Student: How can a binder grip a surface crowded with charged side chains and exposed loop backbone, groups that water already satisfies? That is the problem at this site on inorganic pyrophosphatase.

The target sequence is: MTADKVTTFDVLVEIPKGSRNKYEYDFKLKRMRYDRMIFSSMMYPADYGFIPETLALDGDPLDVLVLVTEPTFPGCVIEVKPIGVFHMADEKGPDEKVICVPVSDPSASKLTDLSDCNPHLIKEIEHFFQVYKDLEEKKVDVGGWGDVHEAKDIIQKCIERYEESDIPVEEVTIK

The starting 72-residue minibinder is: MPRPYELAFLSPEQRPKYLLRMYYRILKRYGGSEEELREAERIYEKYRNRPAYMSRFTYELEQLAERVAARQ

The predicted pose of the binder on its target:
């Protein structure tokens, strides 16, 4: 076994914990773009963003929740380590949210797995996504939680998928 | 120097074609048959005009690639 396993990653934050504004990173502008206010009773339970240079199944970078003590801001880059993954699925396919903690935060950096987390926080995350999908009137199988090893495997798959996306876009844009 | 995220520059209609070409290379690397390459094209045709189904589309392509890889 090599010693080169990647154990930490950068996350670019899009929506800070507690925010009612939805932001998305615009890759052409290289800036955070305001999208809209989130429906009134919903607030994100953690910082939400993505790991750059990953490709998830939906064609976007891999989504991450970062368990911060205090919210950061849209466009903040946080070095994190994974501690687990939350699974959802519907007829549109699998959806995965990797759960991470900041490596620089002394209280957070001690966490190594979801079992180290406050169980109320875990229920809050689960409830947030269930309520969000109910408001969309979608039937969603909230598939549950995966451990840190599953999270690392998913991240690795998304890194590898991104590396396979080295075909020049010119090969598809002409047609 | 990091490569730009190429899929972000494609329209929702063009992204499935990009992914099809990507998985076509993967299938060929695993020794996929002509029938398996045609199956990938059928998956593409099923989803090419359904951008909301991108995750399902990519999942089906990946399941196909894993089945082909398992024969080795």
């Amino acid at each position: 076994m090599t010693a080169d396993k990647v154990t930490t990653f950068d996350v670019l934050v899009e929506i800070p914990k507690g925010s009612r504004n939805k932001y998305e990173y615009d890759f052409k502008l290289k800036r955070m773009r305001y999208d809209r206010m989130i429906f009134s009773s919903m607030m994100y339970p953690a910082d939400y963003g993505f790991i750059p240079e990953t490709l998830a199944l939906d064609g976007d970078p891999l989504d991450v929740l970062v368990l911060v003590t205090e919210p950061t801001f849209p466009g903040c880059v946080i070095e994190v380590k994974p501690i687990g993954v939350f699974h959802m699925a519907d007829e549109k396919g699998p959806d995965e949210k990797v759960i991470c903690v900041p490596v620089s935060d002394p209280s957070a950096s001690k966490l190594t797995d979801l079992s180290d987390c406050n169980p109320h926080l875990i229920k809050e995350i689960e409830h947030f996504f269930q309520v969000y999908k109910d408001l969309e009137e979608k039937k969603v199988d909230v598939g549950g939680w995966g451990d840190v090893h599953e999270a690392k495997d998913i991240i690795q798959k998304c890194i590898e998928r991104y590396e396979e996306s080295d075909i020049p876009v010119e090969e598809v844009t002409i047609k | 120097m990091p490569r730009p995220y190429e899929l972000a520059f494609l329209s929702p209609e063009q992204r499935p074609k990009y992914l099809l070409r990507m998985y076509y290379r993967i299938l060929k690397r695993y020794g996929g048959s002509e029938e398996e390459l045609r199956e990938a094209e059928r998956i593409y045709e099923k989803y090419r005009n359904r951008p909301a189904y991108m995750s399902r589309f990519t999942y089906e392509l990946e399941q196909l690639a894993e089945r082909v890889a398992a024969r080795q």

Tutor: It has to repay the loss of that water with well-placed salt bridges and hydrogen bonds, while covering the scattered nonpolar patches. All structures and binding effects here are computed estimates, untested by experiment.

Student: How does Glu6→Asp + Ala8→Ser + Arg15→Tyr change the starting binder's affinity?

Tutor: It is predicted to lower it sharply. In the starting design, Arg15 forms a salt bridge with target Asp60 and a hydrogen bond to the backbone of target Gly59, while Glu6 and Ala8 touch target Val169 and Phe27, respectively. Tyrosine cannot supply that positive charge, a plausible cost, but the candidate has no reliable bound structure to inspect.

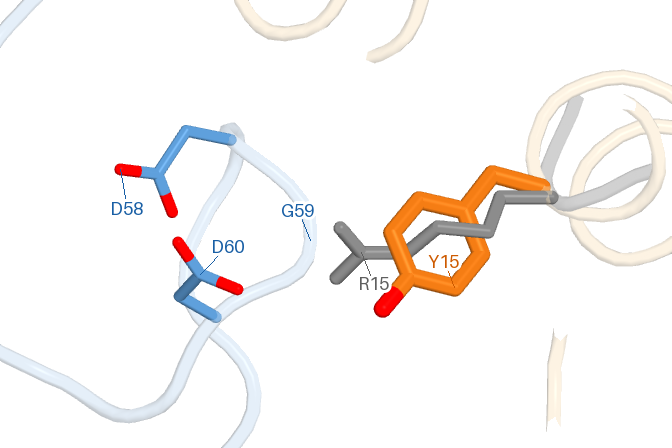
Arg15→Tyr laid onto the earlier pose, with the old side chain gray, the new one orange, and target Asp58, Gly59 and Asp60 blue. Dashes in these pictures mark polar contacts in a single prediction; the description keeps to bonds found in a majority of the models.

Student: Is binding lower or higher after Tyr5→Trp + Met22→Arg + Ile26→Phe?

Tutor: Much lower, by prediction, and the binder's placement is uncertain. Originally Tyr5 rests against target Phe27, Met22 against target Leu55, Glu164 and Ser165, and Ile26 against target Glu164. Larger rings, or a charge beside leucine, may fit poorly.

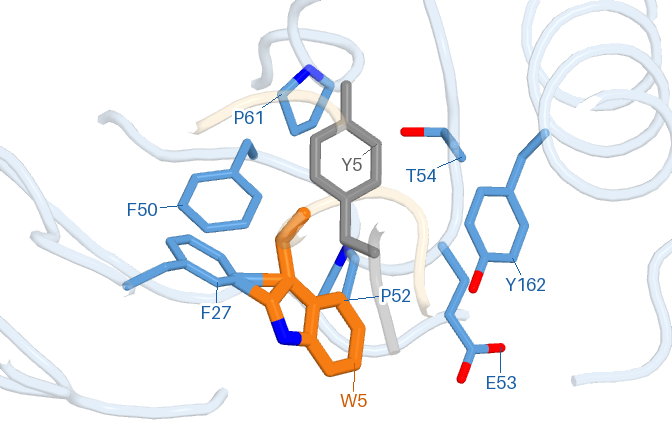
Tyr5→Trp amid target residues including Phe27, Pro61 and Tyr162.

Student: Can you tell me how binding shifts, if at all, with Pro2→Arg + Pro16→Ala + Ala52→Glu?

Tutor: Predicted binding shifts upward, making this the current lead. Pro2 only grazes target Glu53, whereas Arg2 forms a salt bridge with it. That may explain the gain, though the mutations come together. Binder position 16 stays out of contact, position 52 still touches target Lys92, and binder Glu66 loses its bridge to target Lys157.

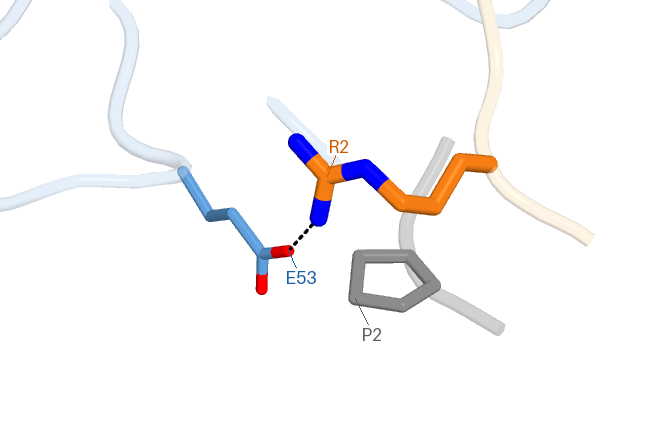
Pro2→Arg beside target Glu53.

Student: Would Ser55→Arg + Arg56→Trp compromise the current lead's hold?

Tutor: Yes, the modelled hold weakens greatly. Arg55 keeps serine's hydrogen bond to the backbone of target Pro94 and adds a salt bridge with target Asp90. Trp56 bonds to the backbone of target Glu91 but loses Arg56's backbone pairing with target Lys92. Added contacts may not compensate for a bulky ring against this loop.

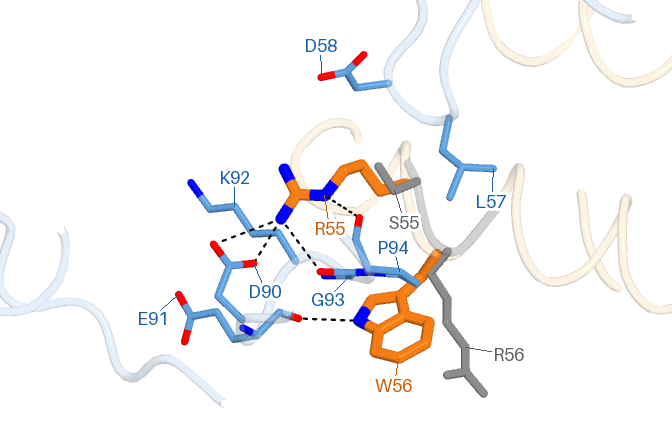
Ser55→Arg + Arg56→Trp with target Leu57, Asp58 and Asp90 through Pro94.

Student: Could you help me understand how Gln14→Glu + Arg29→Ala + Glu52→Lys affects recognition?

Tutor: Recognition is expected to suffer badly. Alanine removes Arg29's salt bridge with target Glu164, and Lys52 puts a positive charge against target Lys92; either could hurt. Binder position 14 remains peripheral, while binder Arg21 loses its bridge to target Glu171.

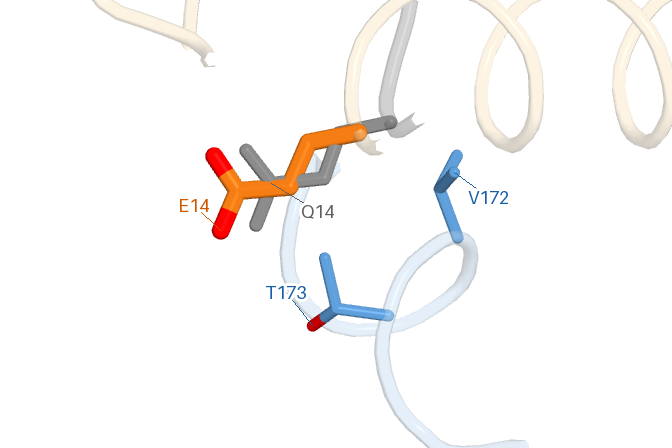
Gln14→Glu near target Val172 and Thr173.

Student: Does Glu6→Ala + Leu7→Gln + Arg25→Phe disrupt association?

Tutor: Yes, severely in the prediction, which gives no dependable placement. In the current lead, Glu6 brushes target Val169, Leu7 meets target Leu55, and Arg25 lies against target Ile167. Making a leucine pairing partly polar is one possible cost.

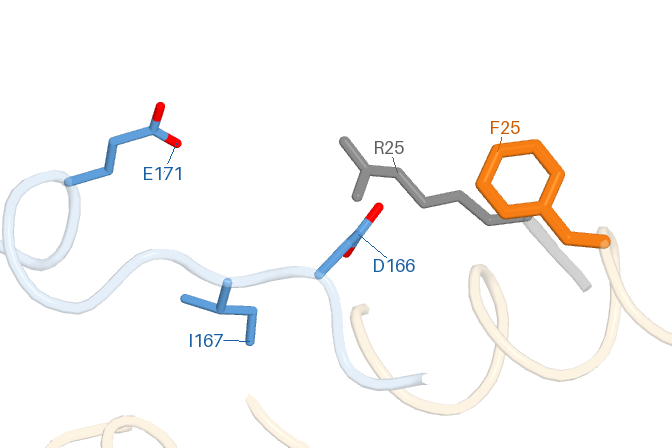
Arg25→Phe with target Asp166, Ile167 and Glu171.

Student: What does Arg56→Lys + Glu62→Arg do to affinity?

Tutor: Computed affinity falls steeply, and no bound arrangement is convincing. Glu62 pairs with target Arg161, so reversing its charge probably brings repulsion. Lysine preserves Arg56's charge, though perhaps not its fit against target Lys92 and Gly93.

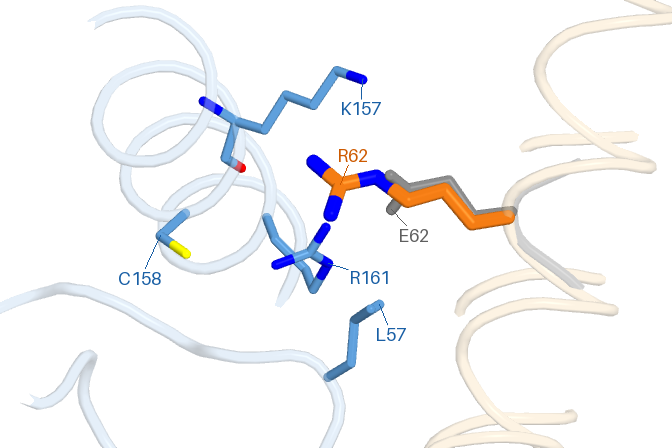
Glu62→Arg laid onto the earlier pose, near target Leu57, Lys157 and Arg161.

Student: Is binding weaker or stronger with Ile26→Leu + Tyr59→Leu + Glu62→Val?

Tutor: It is predicted to be far weaker. The new contacts are uncertain, but valine cannot keep Glu62's salt bridge with target Arg161. Leucine may also cover target Leu57 and Pro94 less well than Tyr59's ring, or meet target Glu164 differently from Ile26.

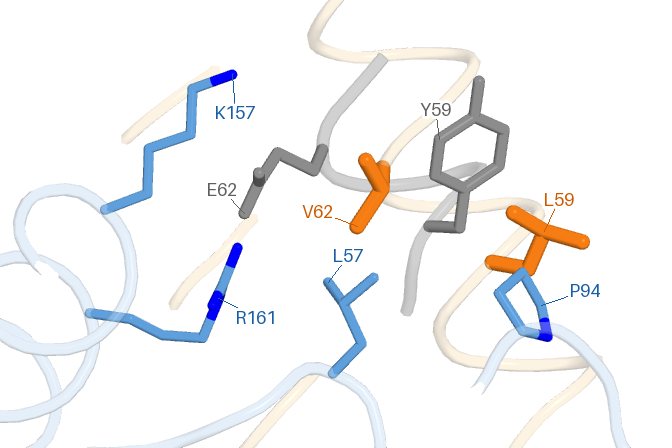
Tyr59→Leu + Glu62→Val with target Leu57, Pro94, Lys157 and Arg161.

Student: How does binding shift, if at all, with Arg2→Lys + Leu7→Ala + Glu66→Gln?

Tutor: Far downward in the model, and the binder changes position. Lys2, although positive, does not retain the bridge to target Glu53, and Ala7 loses leucine's contact with target Leu55. Gln66 merely skims target Lys157. The binder's opening loop may depend on the reach of its side chains.

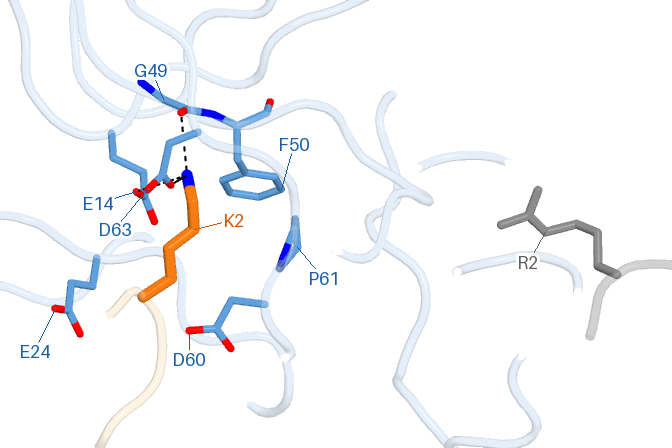
Arg2→Lys with the old binder laid onto the new pose, among target residues including Glu24, Phe50 and Asp60.

Student: Would Arg3→Gln + Arg29→Lys compromise the hold?

Tutor: Yes, the predicted hold loosens, though less drastically. Binder position 3 trades target Tyr162 and Asp166 for target Ser165, and binder Tyr5 loses contact with target Pro61 and Tyr162. Lys29 preserves the bridge to target Glu164, so the disturbed opening loop seems the likelier cause.

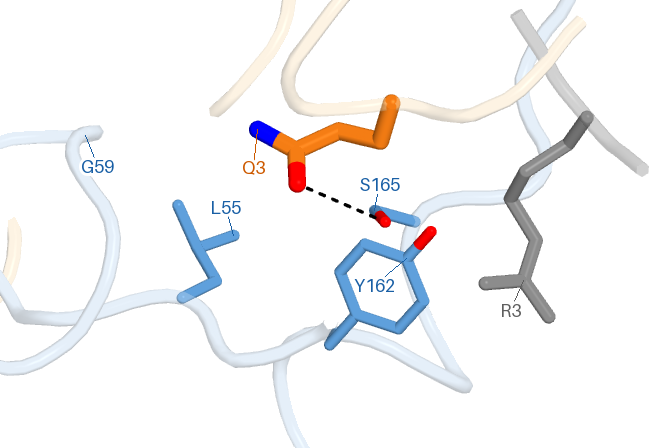
Arg3→Gln with the old binder laid onto the new pose, near target Leu55, Gly59, Tyr162 and Ser165.

Student: I wonder how Arg15→Ser + Tyr53→His + Tyr59→Phe affects recognition.

Tutor: Modelled recognition suffers greatly, leaving no trustworthy complex. In the current lead, Arg15 only brushes target Asp58 through Asp60, Tyr53 lies against target Glu91 and Lys92, and Tyr59 covers target Leu57 and Pro94. The lost charge, smaller ring and missing hydroxyl could each matter.

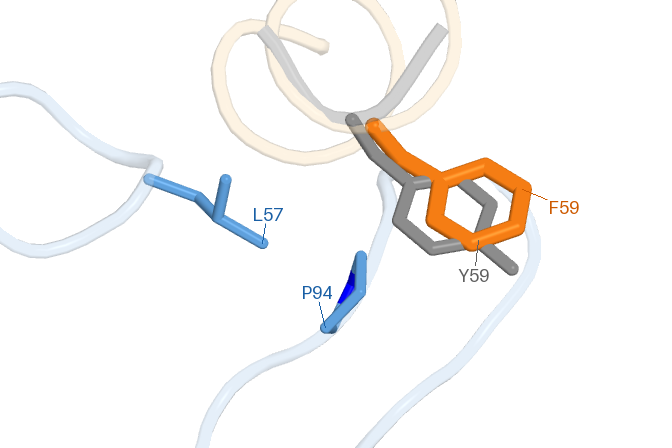
Tyr59→Phe laid onto the earlier pose, beside target Leu57 and Pro94.

Student: Does Arg29→Lys + Ser55→Lys + Arg56→Trp disrupt association?

Tutor: Yes, a large disruption is predicted. Lys55 gains a bridge to target Asp90, but Trp56 again loses the backbone pairing with target Lys92, and nearby binder Glu52 and Tyr53 shed contacts with that loop. Lys29 switches from target Glu164 to Glu160. Tryptophan is a recurring suspect, though not isolated.

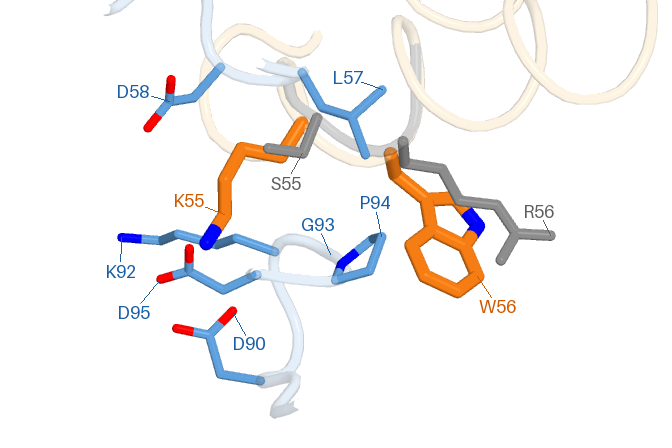
Ser55→Lys + Arg56→Trp with target residues including Asp90, Lys92 and Pro94.

Student: How does Tyr5→Ser + Gln14→Glu + Glu62→Asp change affinity?

Tutor: It raises predicted affinity, and this candidate becomes the current lead. Ser5 keeps contact with target Tyr162 but gives up tyrosine's contacts with target Phe27, Thr54 and Pro61. Meanwhile binder Met1 settles against target Tyr25, Phe27 and Phe50, so the smaller residue may let methionine reach this aromatic patch. Asp62 retains the bridge to target Arg161, and Glu14 stays peripheral.

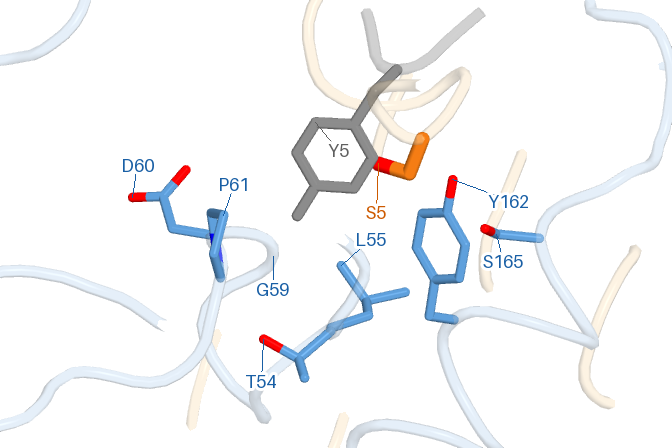
Tyr5→Ser with target residues including Thr54, Pro61 and Tyr162.

Student: Is binding lower or higher after Arg3→Phe + Arg15→Asn + Arg56→Met?

Tutor: Far lower, as computed, with the placement unresolved. In the current lead, Arg3 makes backbone hydrogen bonds with target Glu53 and Tyr162, Arg15 pairs with target Asp60, and Arg56 bonds to the backbone of target Asp90 and Lys92. Removing these positive charges plausibly suits the acidic surface poorly.

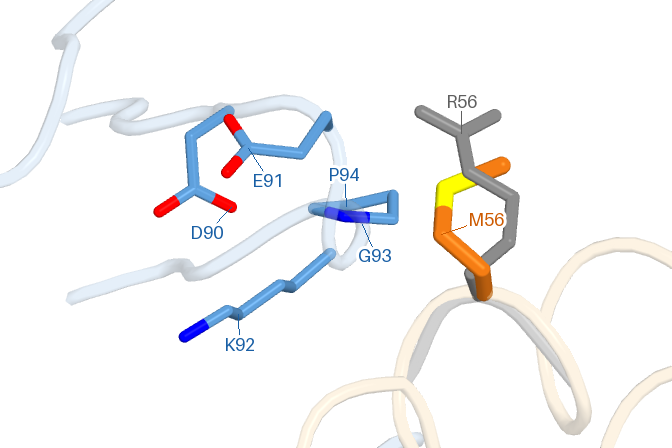
Arg56→Met laid onto the earlier pose, beside target Asp90 through Pro94.

Student: Which way, if either, does binding shift with Met54→Leu + Ser55→Arg?

Tutor: Upward, by prediction, so both mutations join the current lead. Leu54 touches target Asp58 as methionine does. Arg55 keeps serine's bond to target Pro94, adding a salt bridge with target Asp90 and a hydrogen bond to the backbone of target Gly93. Its long, positive side chain seems suited to this loop. Here Arg56 is retained, which suggests that tryptophan is the problem in the earlier Arg55 candidate.

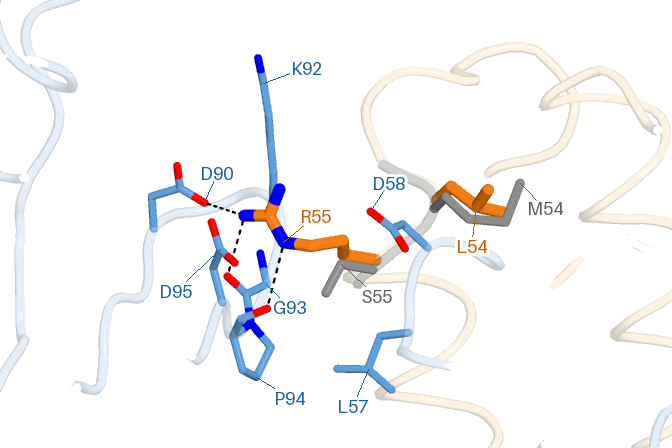
Met54→Leu + Ser55→Arg with target residues including Asp58, Asp90, Gly93 and Pro94.

Student: Would Arg2→Ile + Phe9→Leu + Arg56→Trp compromise the hold?

Tutor: Yes, it is expected to weaken greatly. Ile2 touches target Val169 instead of bridging to target Glu53, Leu9 loses most of phenylalanine's contact with target Phe27 and Lys28, and binder Met1 leaves target Leu12 and Pro52. Trp56 keeps the backbone pairing with target Lys92 this time, so breaking that bond cannot explain every Trp56 result.

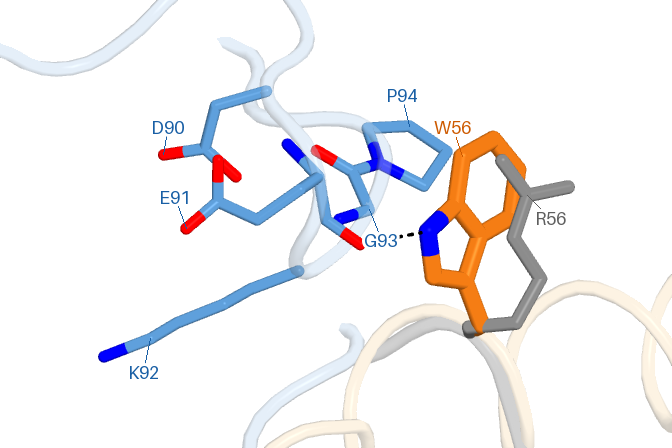
Arg56→Trp beside target Asp90 through Pro94.

Student: Can you explain the effect of Ser5→Glu + Arg15→Lys + Thr58→Val on recognition?

Tutor: Predicted recognition suffers heavily, and the binder shifts. Lys15 loses arginine's contacts with target Asp58 through Asp60, suggesting that charge alone is insufficient. Val58 still touches target Leu57 but, lacking threonine's hydroxyl, no longer bonds to its backbone. Binder position 5 moves from target Tyr162 to Phe27.

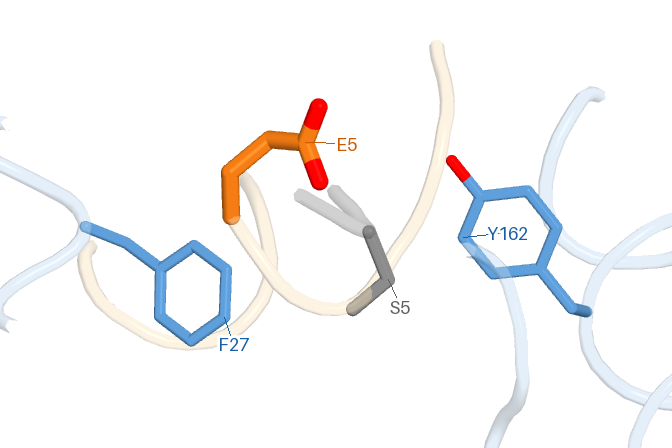
Ser5→Glu with the old binder laid onto the new pose, near target Phe27 and Tyr162.

Student: Which design comes out best overall?

Tutor: The one carrying Pro2→Arg + Tyr5→Ser + Gln14→Glu + Pro16→Ala + Ala52→Glu + Met54→Leu + Ser55→Arg + Glu62→Asp. It is predicted to bind far better than the start, with a confidently modelled interface.

Its sequence is: MRRPSELAFLSPEERAKYLLRMYYRILKRYGGSEEELREAERIYEKYRNRPEYLRRFTYELDQLAERVAARQ

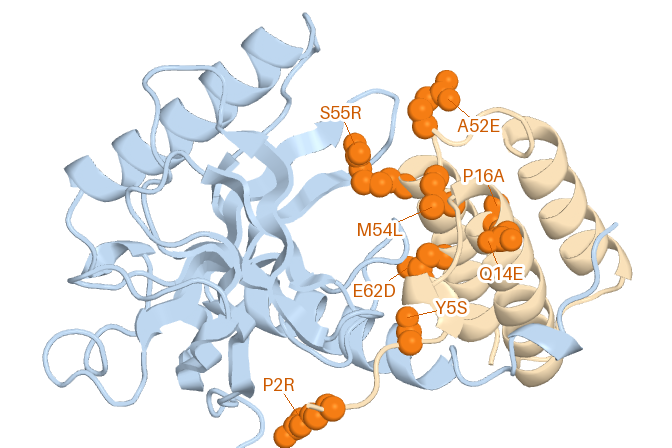
The final complex, with the target pale blue, the binder pale orange, and side chains that differ from the start as orange spheres.

Student: So what does this target want from a binder?

Tutor: The predictions favor arginines along its acidic loops: binder Arg2 at target Glu53, Arg15 at target Asp60, and Arg55 and Arg56 along target Asp90 through Pro94. On the target's helix, they favor complementary charges, with an acid at binder position 62 facing target Arg161 and binder Arg29 facing target Glu164.

They also favor nonpolar cover from binder Met1, Leu7, Phe9 and Tyr59, a small side chain at position 5, and the hydroxyls of binder Tyr18 and Thr58 for bonding to target backbone.

They argue against tryptophan at binder position 56, removing the acid at 62, shortening Leu7 or making it polar, and assuming that lysine can replace arginine. Since every candidate combines mutations, each preference for a single position remains an inference.